# Reshaping a minibinder against an Xre family transcriptional regulator

The target is an Xre family transcriptional regulator from Pseudomonadota, or possibly one domain of it.

Target sequence: MSEKFGDKLRQMRTGKGVTLEVLAAAVGSSKAYMWQLENKPNAKPSAEMLLKLAGYFSQSPEFFIDDGQIEPSENQMEDSFFRKFKKLSDSDKRTIERMISGLEEKEPE

Starting binder, 69 residues: SRALRRRAGIFLGKVMNRLDLARSDEEADAVLDEFEREIPPDDAPLRRLAADYRVLHRSMREEARRRNA

Computed backbone of the complex, before any changes:
């Protein structure tokens, strides 16, 4: 049996600790529609909604709909990092940039 | 160099995605412990990055709690 979009969506939403109502508002939809996406068998979002959900969770659209994908590729993970990085505060961005730059300037211990 | 920046981005992407699923400080620490166990012993740059991000992420969780209070 293929994995359901709704199971992945519920996992990501509950992992962020947000309610269906909060998620719906964030993507411009209704609580009822989000409930249907998570709970109805064979539920599929529209292409527009898929892109909004993928953006909200900083995932590629293929992650949500690629049955049998066990782990996102390295390219998908690097893209996920940059999407999340762009949403950070300026202070947090600078901290991460400093952490990464420091790796290049120091010899291994 | 550019390879190290790419490795750092991949690592942080994986960690951030898993930490988005964590619901408590204990779950977050367990996620970070799991990633640290998988870093090769001689990969000091990634081990340092993981340790630094643990501190930063805890700070971010504390800030979020203050906003929700």
């Amino acid at each position: 049996m293929s994995e359901k979009f709704g199971d992945k969506l519920r996992q990501m939403r509950t992992g962020k600790g947000v309610t269906l109502e909060v998620l719906a508002a964030a993507v411009g939809s209704s609580k009822a529609y989000m409930w249907q996406l998570e709970n109805k068998p064979n539920a599929k979002p529209s292409a527009e909604m898929l892109l909004k959900l993928a953006g909200y969770f900083s995932q590629s659209p293929e992650f949500f709909i690629d049955d049998g994908q066990i782990e996102p590729s390295e390219n998908q993970m690097e893209d996920s990092f940059f999407r999340k990085f762009k949403k950070l505060s300026d202070s947090d961005k600078r901290t991460i940039e400093r952490m990464i730059s420091g790796l290049e300037e120091k010899e291994p211990e | 160099s550019r390879a190290l920046r790419r490795r750092a981005g991949i690592f942080l992407g994986k960690v951030m995605n898993r930490l988005d699923l964590a619901r408590s400080d204990e779950e977050a620490d367990a996620v970070l412990d799991e990633f640290e166990r998988e870093i090769p012993p001689d990969d000091a740059p990634l081990r340092r990055l993981a340790a630094d991000y643990r501190v930063l992420h805890r700070s971010m969780r504390e800030e979020a709690r203050r906003r929700n209070a």

The site is mostly helical, combining the target's hydrophobic Met77, Phe81, Met99, Ile100 and Leu103 with its charged Glu74, Glu78, Lys84 and Glu104. The binder meets it with helices 1 and 3. All structures and outcomes here come from prediction, and no affinity is measured. Each variant mutates the working design, the best binder so far.

## Arg5Lys + Arg6Ile + Ile10Leu + Arg48Pro

In helix 1, Arg5 pairs with target Glu104, Arg6 with Glu74 and Glu78, and Ile10 touches Glu74. Arg48, in helix 3, rests on target Leu103. The calculation strongly disfavors the variant and cannot place it reliably. Lost salt bridges and a helix-breaking proline are both plausible causes.

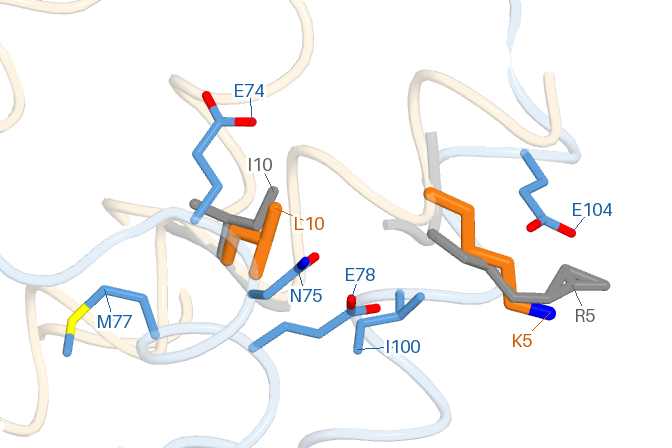
Ile10Leu and Arg5Lys overlaid on the earlier pose, with old side chains gray, new ones orange, and target residues, including Glu74 and Glu104, blue. Each close-up shows one of several predicted models, with close polar atoms joined by dashes; a bond that most other predictions lack is treated as absent in the text.

## Leu4Phe + Gly9Arg

Both positions lie in helix 1, where Leu4 contacts target Leu103 and Glu104, and Gly9 only grazes Met77, Glu78 and Phe81. This variant is expected to be a stronger binder and becomes the working design.

Phe4 adds target Glu107, while Arg9 lies against Phe81 and Phe82 and forms a salt bridge with Glu78. Arginine seems suited to aromatic rings beside an acid, offering a long nonpolar stem and a positive tip, although either mutation could supply the gain.

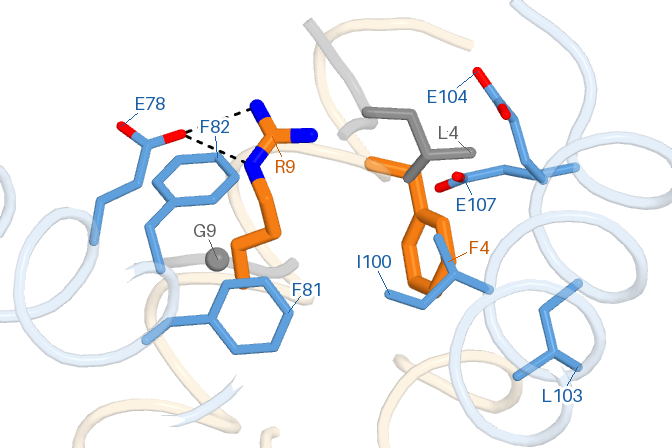
Leu4Phe and Gly9Arg with target Glu78, Phe81, Phe82, Leu103 and Glu107.

## Arg6Lys + Leu12His + Arg48Asn + Leu49Gln

Arg6 bridges target Glu74 and Glu78, Leu12 touches Phe81, Arg48 meets Leu103, and Leu49 covers Met99 and Leu103. A much weaker binder is expected. No dependable arrangement emerges, perhaps because polar groups now face hydrophobic surface.

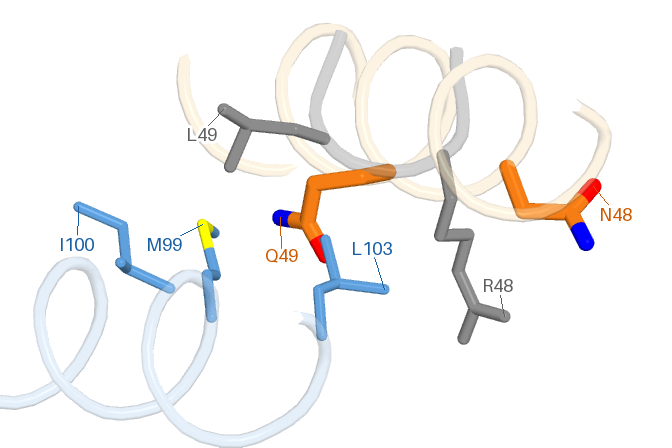
Leu49Gln and Arg48Asn overlaid on the earlier pose, beside target Met99, Ile100 and Leu103.

## Gly13Phe

Gly13, in helix 1, makes only glancing contact with target Met77, Ser80 and Phe81. The calculation favors the mutation, which is carried forward.

The new ring sits against target Ser80, Phe81 and Lys84, probably filling space that glycine leaves empty. Nearby, binder Asn17 switches a hydrogen bond from target Ser80 to Lys16.

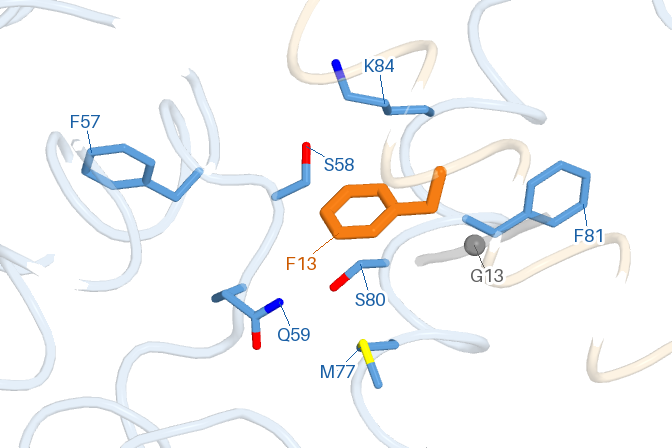
Gly13Phe with target Met77, Ser80, Phe81 and Lys84.

## Arg5Asn + Ala8Met + Phe13Leu + Leu49Trp

Arg5 pairs with target Glu104, Ala8 touches Ile100, Phe13 lies against Ser80, Phe81 and Lys84, and Leu49 covers Met99 and Leu103. The combination is heavily disfavored. Asn5 trades the salt bridge for a hydrogen bond, Met8 shifts to target Leu103, and Leu13 loses Lys84. Trp49 keeps its partners, but the added bulk may displace binder Arg48, which leaves Leu103.

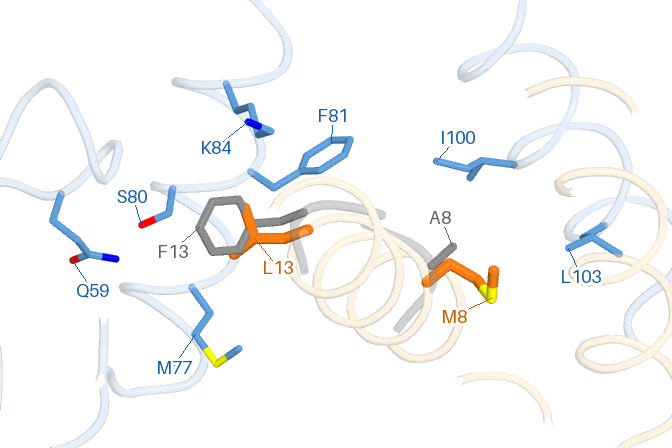
Phe13Leu and Ala8Met with target Phe81, Lys84, Ile100 and Leu103.

## Ala44Arg

Ala44, in helix 3, has no lasting contact with the target. The prediction is essentially unchanged, and the working design stays. Arginine finds no steady partner either, which likely explains the indifference.

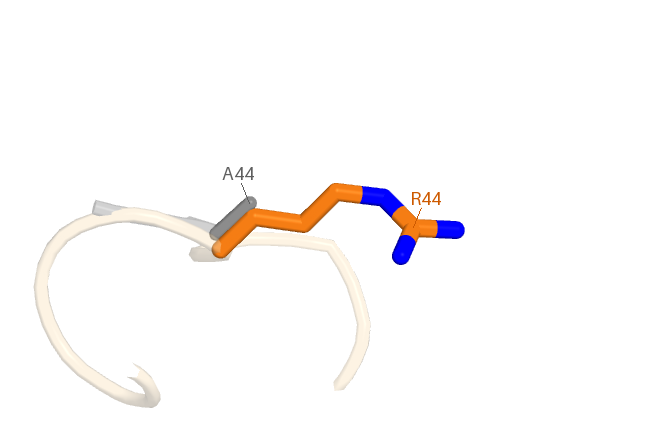
Ala44Arg, with no target residue near enough to draw.

## Lys14Arg + Leu21Ala + Ala44Arg + Val55Gly

In helix 1, Lys14 brushes target Met77 and Leu21 contacts target Val18. Ala44 and Val55, in helix 3, lack steady partners. The set is favored by the calculation, and all four mutations join the working design.

Ala21 only skims Val18, and the other three make no persistent contact. Binder Pro45 gains target Glu107, and binder Leu56 replaces Tyr53 against target Met99. These shifts do not clearly explain the gain.

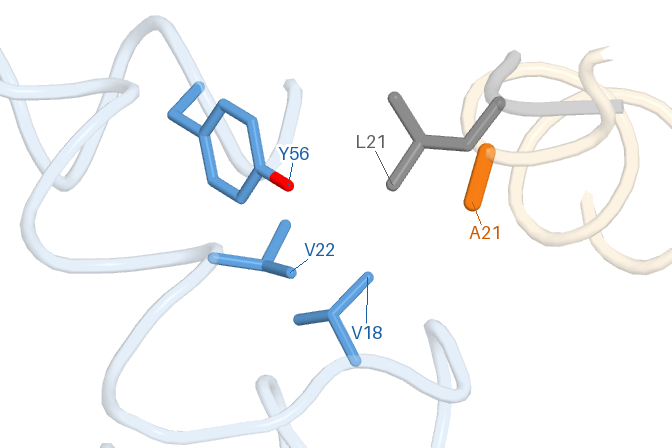
Leu21Ala with target Val18, Val22 and Tyr56.

## Ile10Lys + Met60Leu

Ile10 rests on target Glu74 and Met77, and Met60, in helix 3, on Asp92. This pair is expected to bind much more weakly. Leu60 retains Asp92 and Lys10 pairs with Glu74, but binder Arg6 loses that acid and binder Met16 loses Phe81. The new salt bridge may simply compete with an existing one.

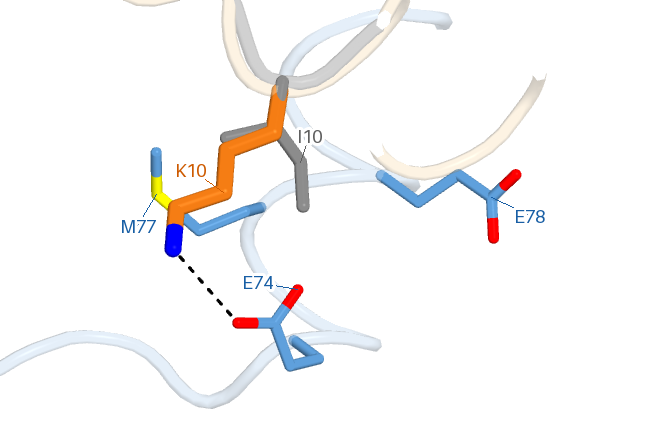
Ile10Lys with target Glu74, Met77 and Glu78.

## Phe4Leu + Phe13Gly

Phe4 touches target Leu103, Glu104 and Glu107, and Phe13 touches Ser80, Phe81 and Lys84. Restoring both starting residues is disfavored. Leu4 keeps only Leu103 and Gly13 hardly reaches the target, suggesting a cost from reduced packing.

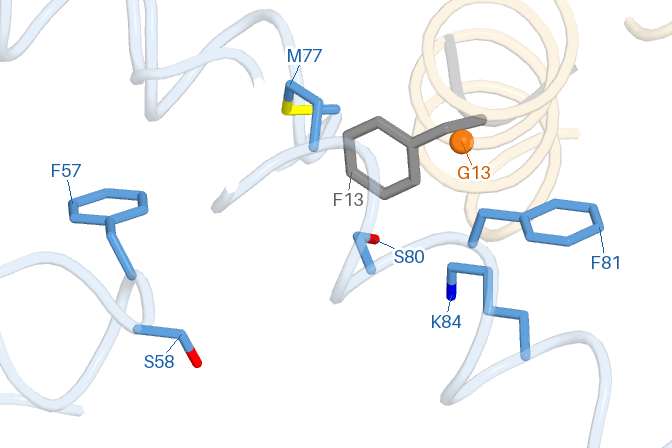
Phe13Gly with target Met77, Ser80, Phe81 and Lys84.

## Arg5His + Met16Gln

Arg5 contacts target Ile100 and pairs with Glu104, while Met16, further along helix 1, meets Phe81 and Lys84. The calculation shows no real preference, so neither mutation is kept. His5 retains Ile100, and Gln16 touches target Lys84 and Phe85. The salt bridge at position 5 appears dispensable here.

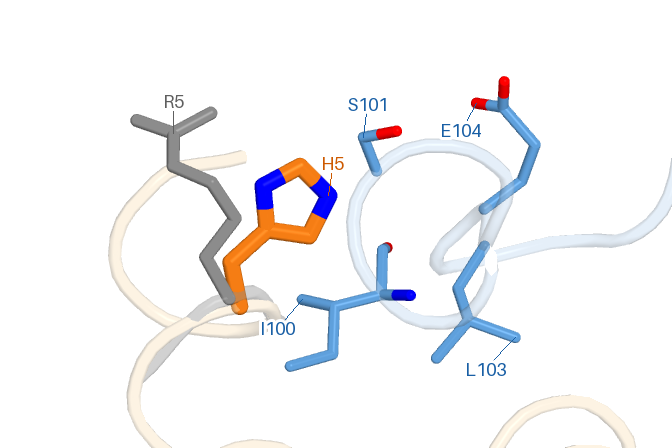
Arg5His with target Ile100 and Glu104.

## Phe13Gly

The ring against target Ser80, Phe81 and Lys84 is now removed alone. The expected result is a far weaker binder. Gly13 scarcely contacts the target, and binder Asn17 loses target Lys16, supporting an anchoring role for Phe13. The contacts leave unclear why the penalty is greater than when Phe4Leu accompanies it.

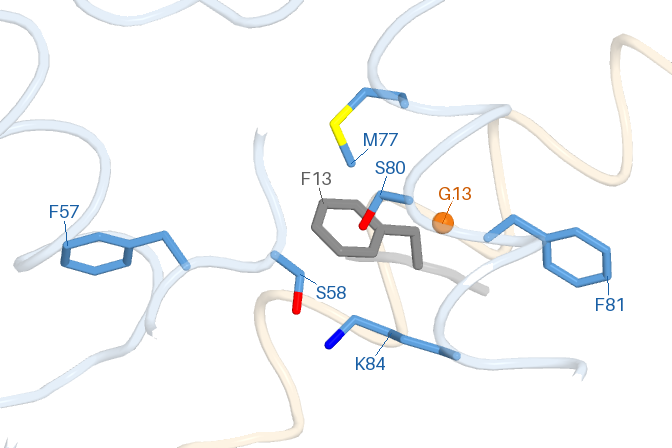
Phe13Gly beside target Ser80, Phe81 and Lys84.

## Ala8Gly + Pro45Thr + Arg48Gln + Leu49Ala

Ala8 touches target Ile100, Pro45 meets Glu107, Arg48 meets Leu103, and Leu49 covers Met99 and Leu103. The variant is strongly disfavored, and its placement is uncertain. Trimming positions 8 and 49 may leave this hydrophobic patch poorly covered.

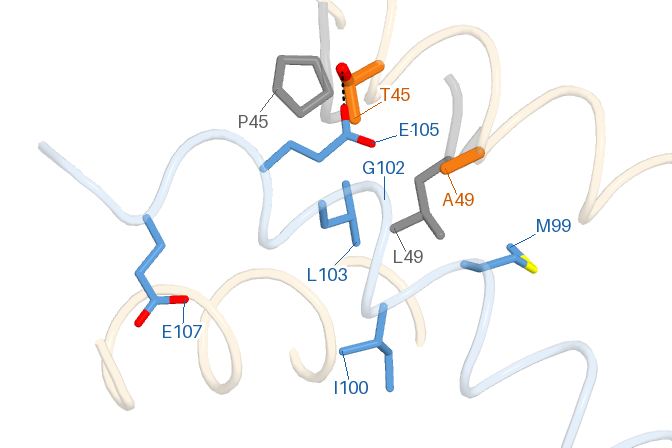
Leu49Ala and Pro45Thr with target Met99, Leu103 and Glu107.

## Arg6Tyr + Phe13Tyr

Arg6 bridges target Glu74 and Glu78 and hydrogen-bonds to Asn75, while Phe13 sits against Phe81. Much weaker binding is predicted, with no convincing docked position. Tyrosine cannot replace arginine's charge, and a hydroxyl at position 13 may be costly to bury.

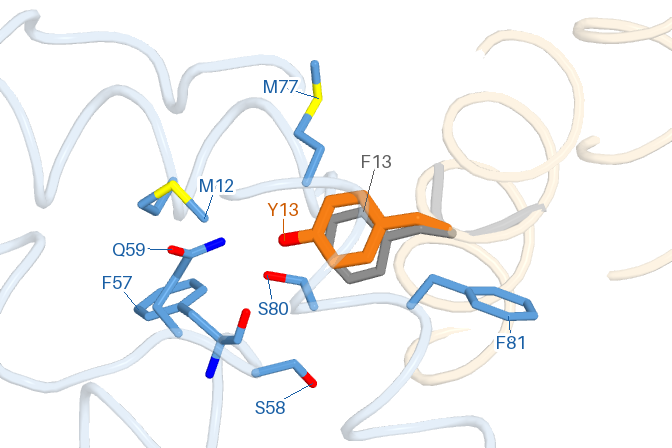
Phe13Tyr overlaid on the earlier pose, near target Phe57, Ser80 and Phe81.

## Ser1Pro + Arg2Tyr + Arg9Met + Arg18Asn

Ser1, just before helix 1, makes a backbone hydrogen bond to target Glu104, which Arg2 brushes. Arg9 pairs with target Glu78, and Arg18 touches target Lys16. The calculation sharply disfavors this set and settles on no reliable complex. Removing three arginines probably reduces attraction to a site rich in glutamates.

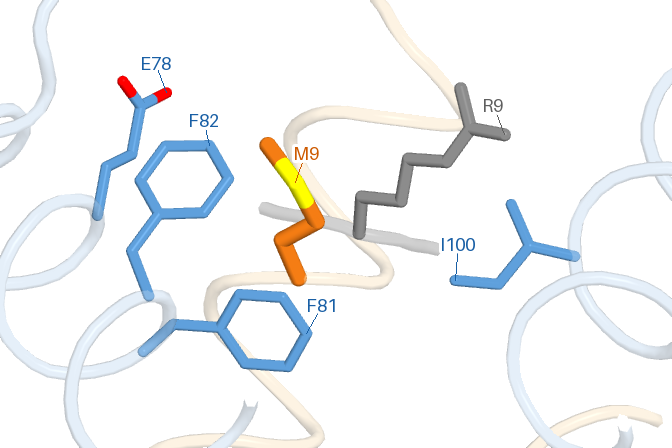
Arg9Met with target Glu78, Phe81, Phe82 and Ile100.

## Phe4Asn + Asn17Asp

Phe4 lies against target Leu103, Glu104 and Glu107, and Asn17 hydrogen-bonds to target Lys16. Expected binding is about the same, and the working design stands. Asn4 makes little contact, while Asp17 forms salt bridges with target Lys16 and Lys84. A gain may offset a loss, or both may matter little.

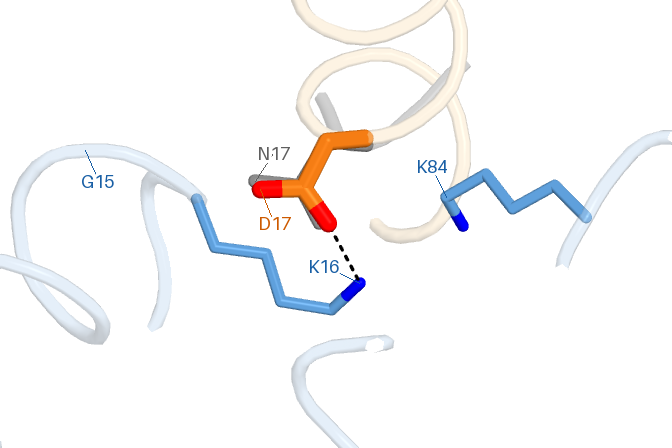
Asn17Asp with target Gly15, Lys16 and Lys84.

## Arg6Glu + Arg7Tyr + Arg48Leu + Leu49Val

Arg6 pairs with target Glu74 and Glu78, Arg7 with Glu107, and both Arg48 and Leu49 touch Leu103. This variant is expected to be a much weaker binder. Its position is unresolved, but repulsion between Glu6 and the target's acids is a likely contributor.

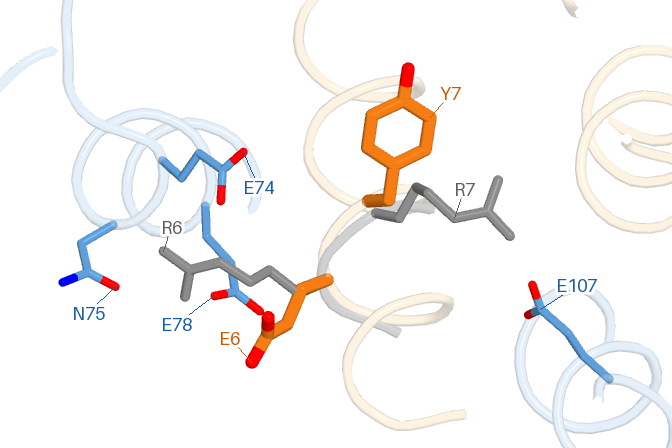
Arg6Glu and Arg7Tyr overlaid on the earlier pose, with target Glu74, Glu78 and Glu107.

## Phe13Trp + Asp52Val

Phe13 contacts target Ser80, Phe81 and Lys84, and Asp52, in helix 3, contacts Met99. The pair is strongly disfavored. Trp13 reaches target Met12 and Met77 but loses Lys84, while Val52 keeps Met99. Binder Met16 and Leu56 lose Phe81 and Ile96, respectively. The larger ring may disturb the fit, though valine could also be responsible.

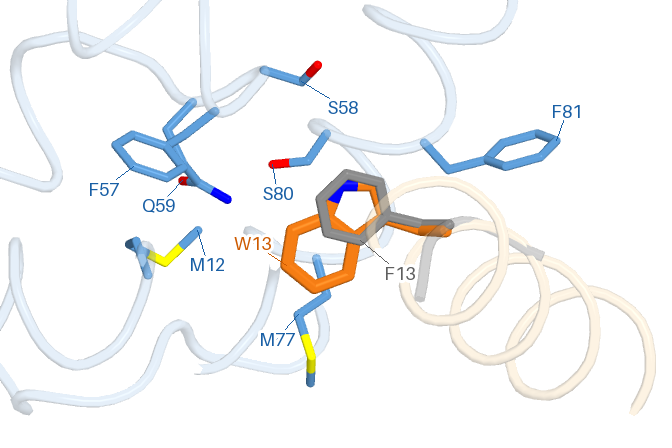
Phe13Trp with target Met12, Met77, Ser80 and Phe81.

## Ser1Leu + Phe4Val + Ile10Ser + Leu56Ile

Ser1 and Phe4 both meet target Glu104, Ile10 touches Glu74 and Met77, and Leu56, in helix 3, spans Thr95, Ile96 and Met99. The calculation points to far weaker binding. Leu1 still touches Glu104 and Ser10 hydrogen-bonds to the Glu74 backbone, but Val4 makes only faint contact and Ile56 loses Ile96. Several packing losses may add up.

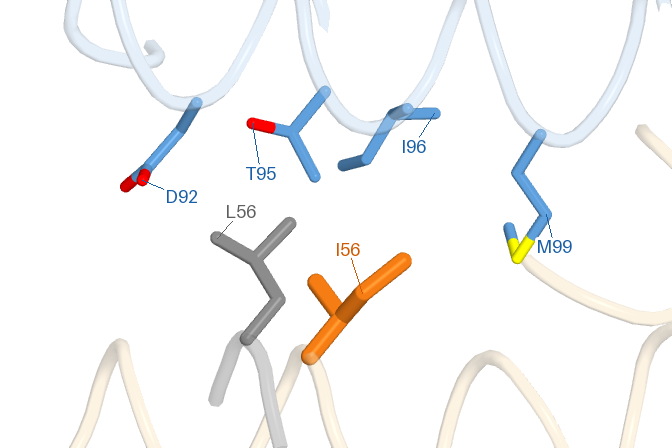
Leu56Ile with target Asp92, Thr95, Ile96 and Met99.

## Arg6Tyr + Leu49Lys

Arg6 engages target Glu74, Asn75 and Glu78, and Leu49 covers Met99 and Leu103. The variant is heavily disfavored and cannot be docked with confidence. A plausible reason is that it removes positive charge beside acids and adds it against hydrophobic side chains.

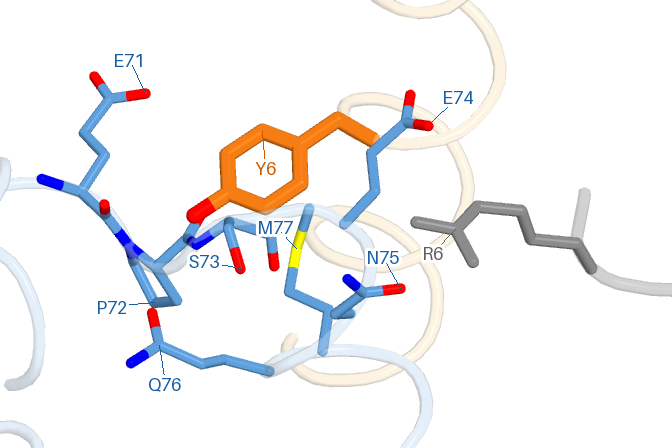
Arg6Tyr overlaid on the earlier pose, near target Glu74, Asn75 and Met77.

## What the predictions favor

The best design carries Leu4Phe + Gly9Arg + Gly13Phe + Lys14Arg + Leu21Ala + Ala44Arg + Val55Gly. It is expected to be a much stronger binder than the starting design, and its interface is modelled with confidence.

Final sequence: SRAFRRRARIFLFRVMNRLDAARSDEEADAVLDEFEREIPPDDRPLRRLAADYRGLHRSMREEARRRNA

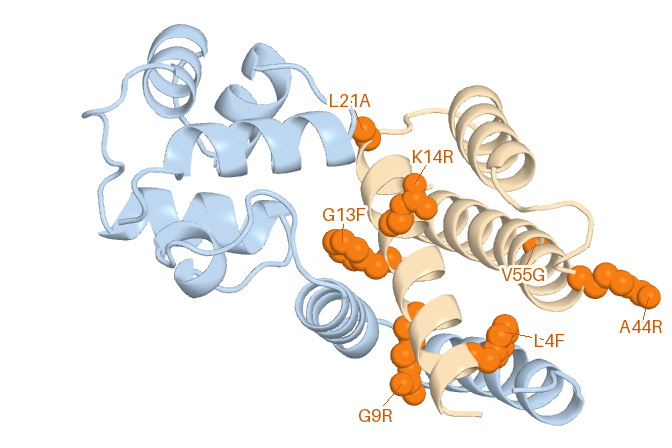
The final complex, with the target pale blue, the binder pale orange, and mutated side chains as orange spheres.

The clearest predicted preference is phenylalanine at binder position 13, against target Ser80, Phe81 and Lys84. Glycine there is disfavored on its own, while leucine, tyrosine and tryptophan appear only in disfavored combinations.

The other preferences are inferred from grouped mutations. The predictions favor arginine at binder positions 6 and 9, facing the acidic patch of target Glu74 and Glu78. They also favor fitted hydrophobic side chains: binder Ile10 on target Met77, Ala8 on Ile100, Leu49 on Met99 and Leu103, and Leu56 on Ile96. Binder positions 4, 5, 16, 17 and 44 seem to tolerate some substitutions.

The changes to avoid, on these predictions, are stripping positive charge from positions 6 and 9, making position 49 polar or changing its size, and placing proline at position 48 within helix 3.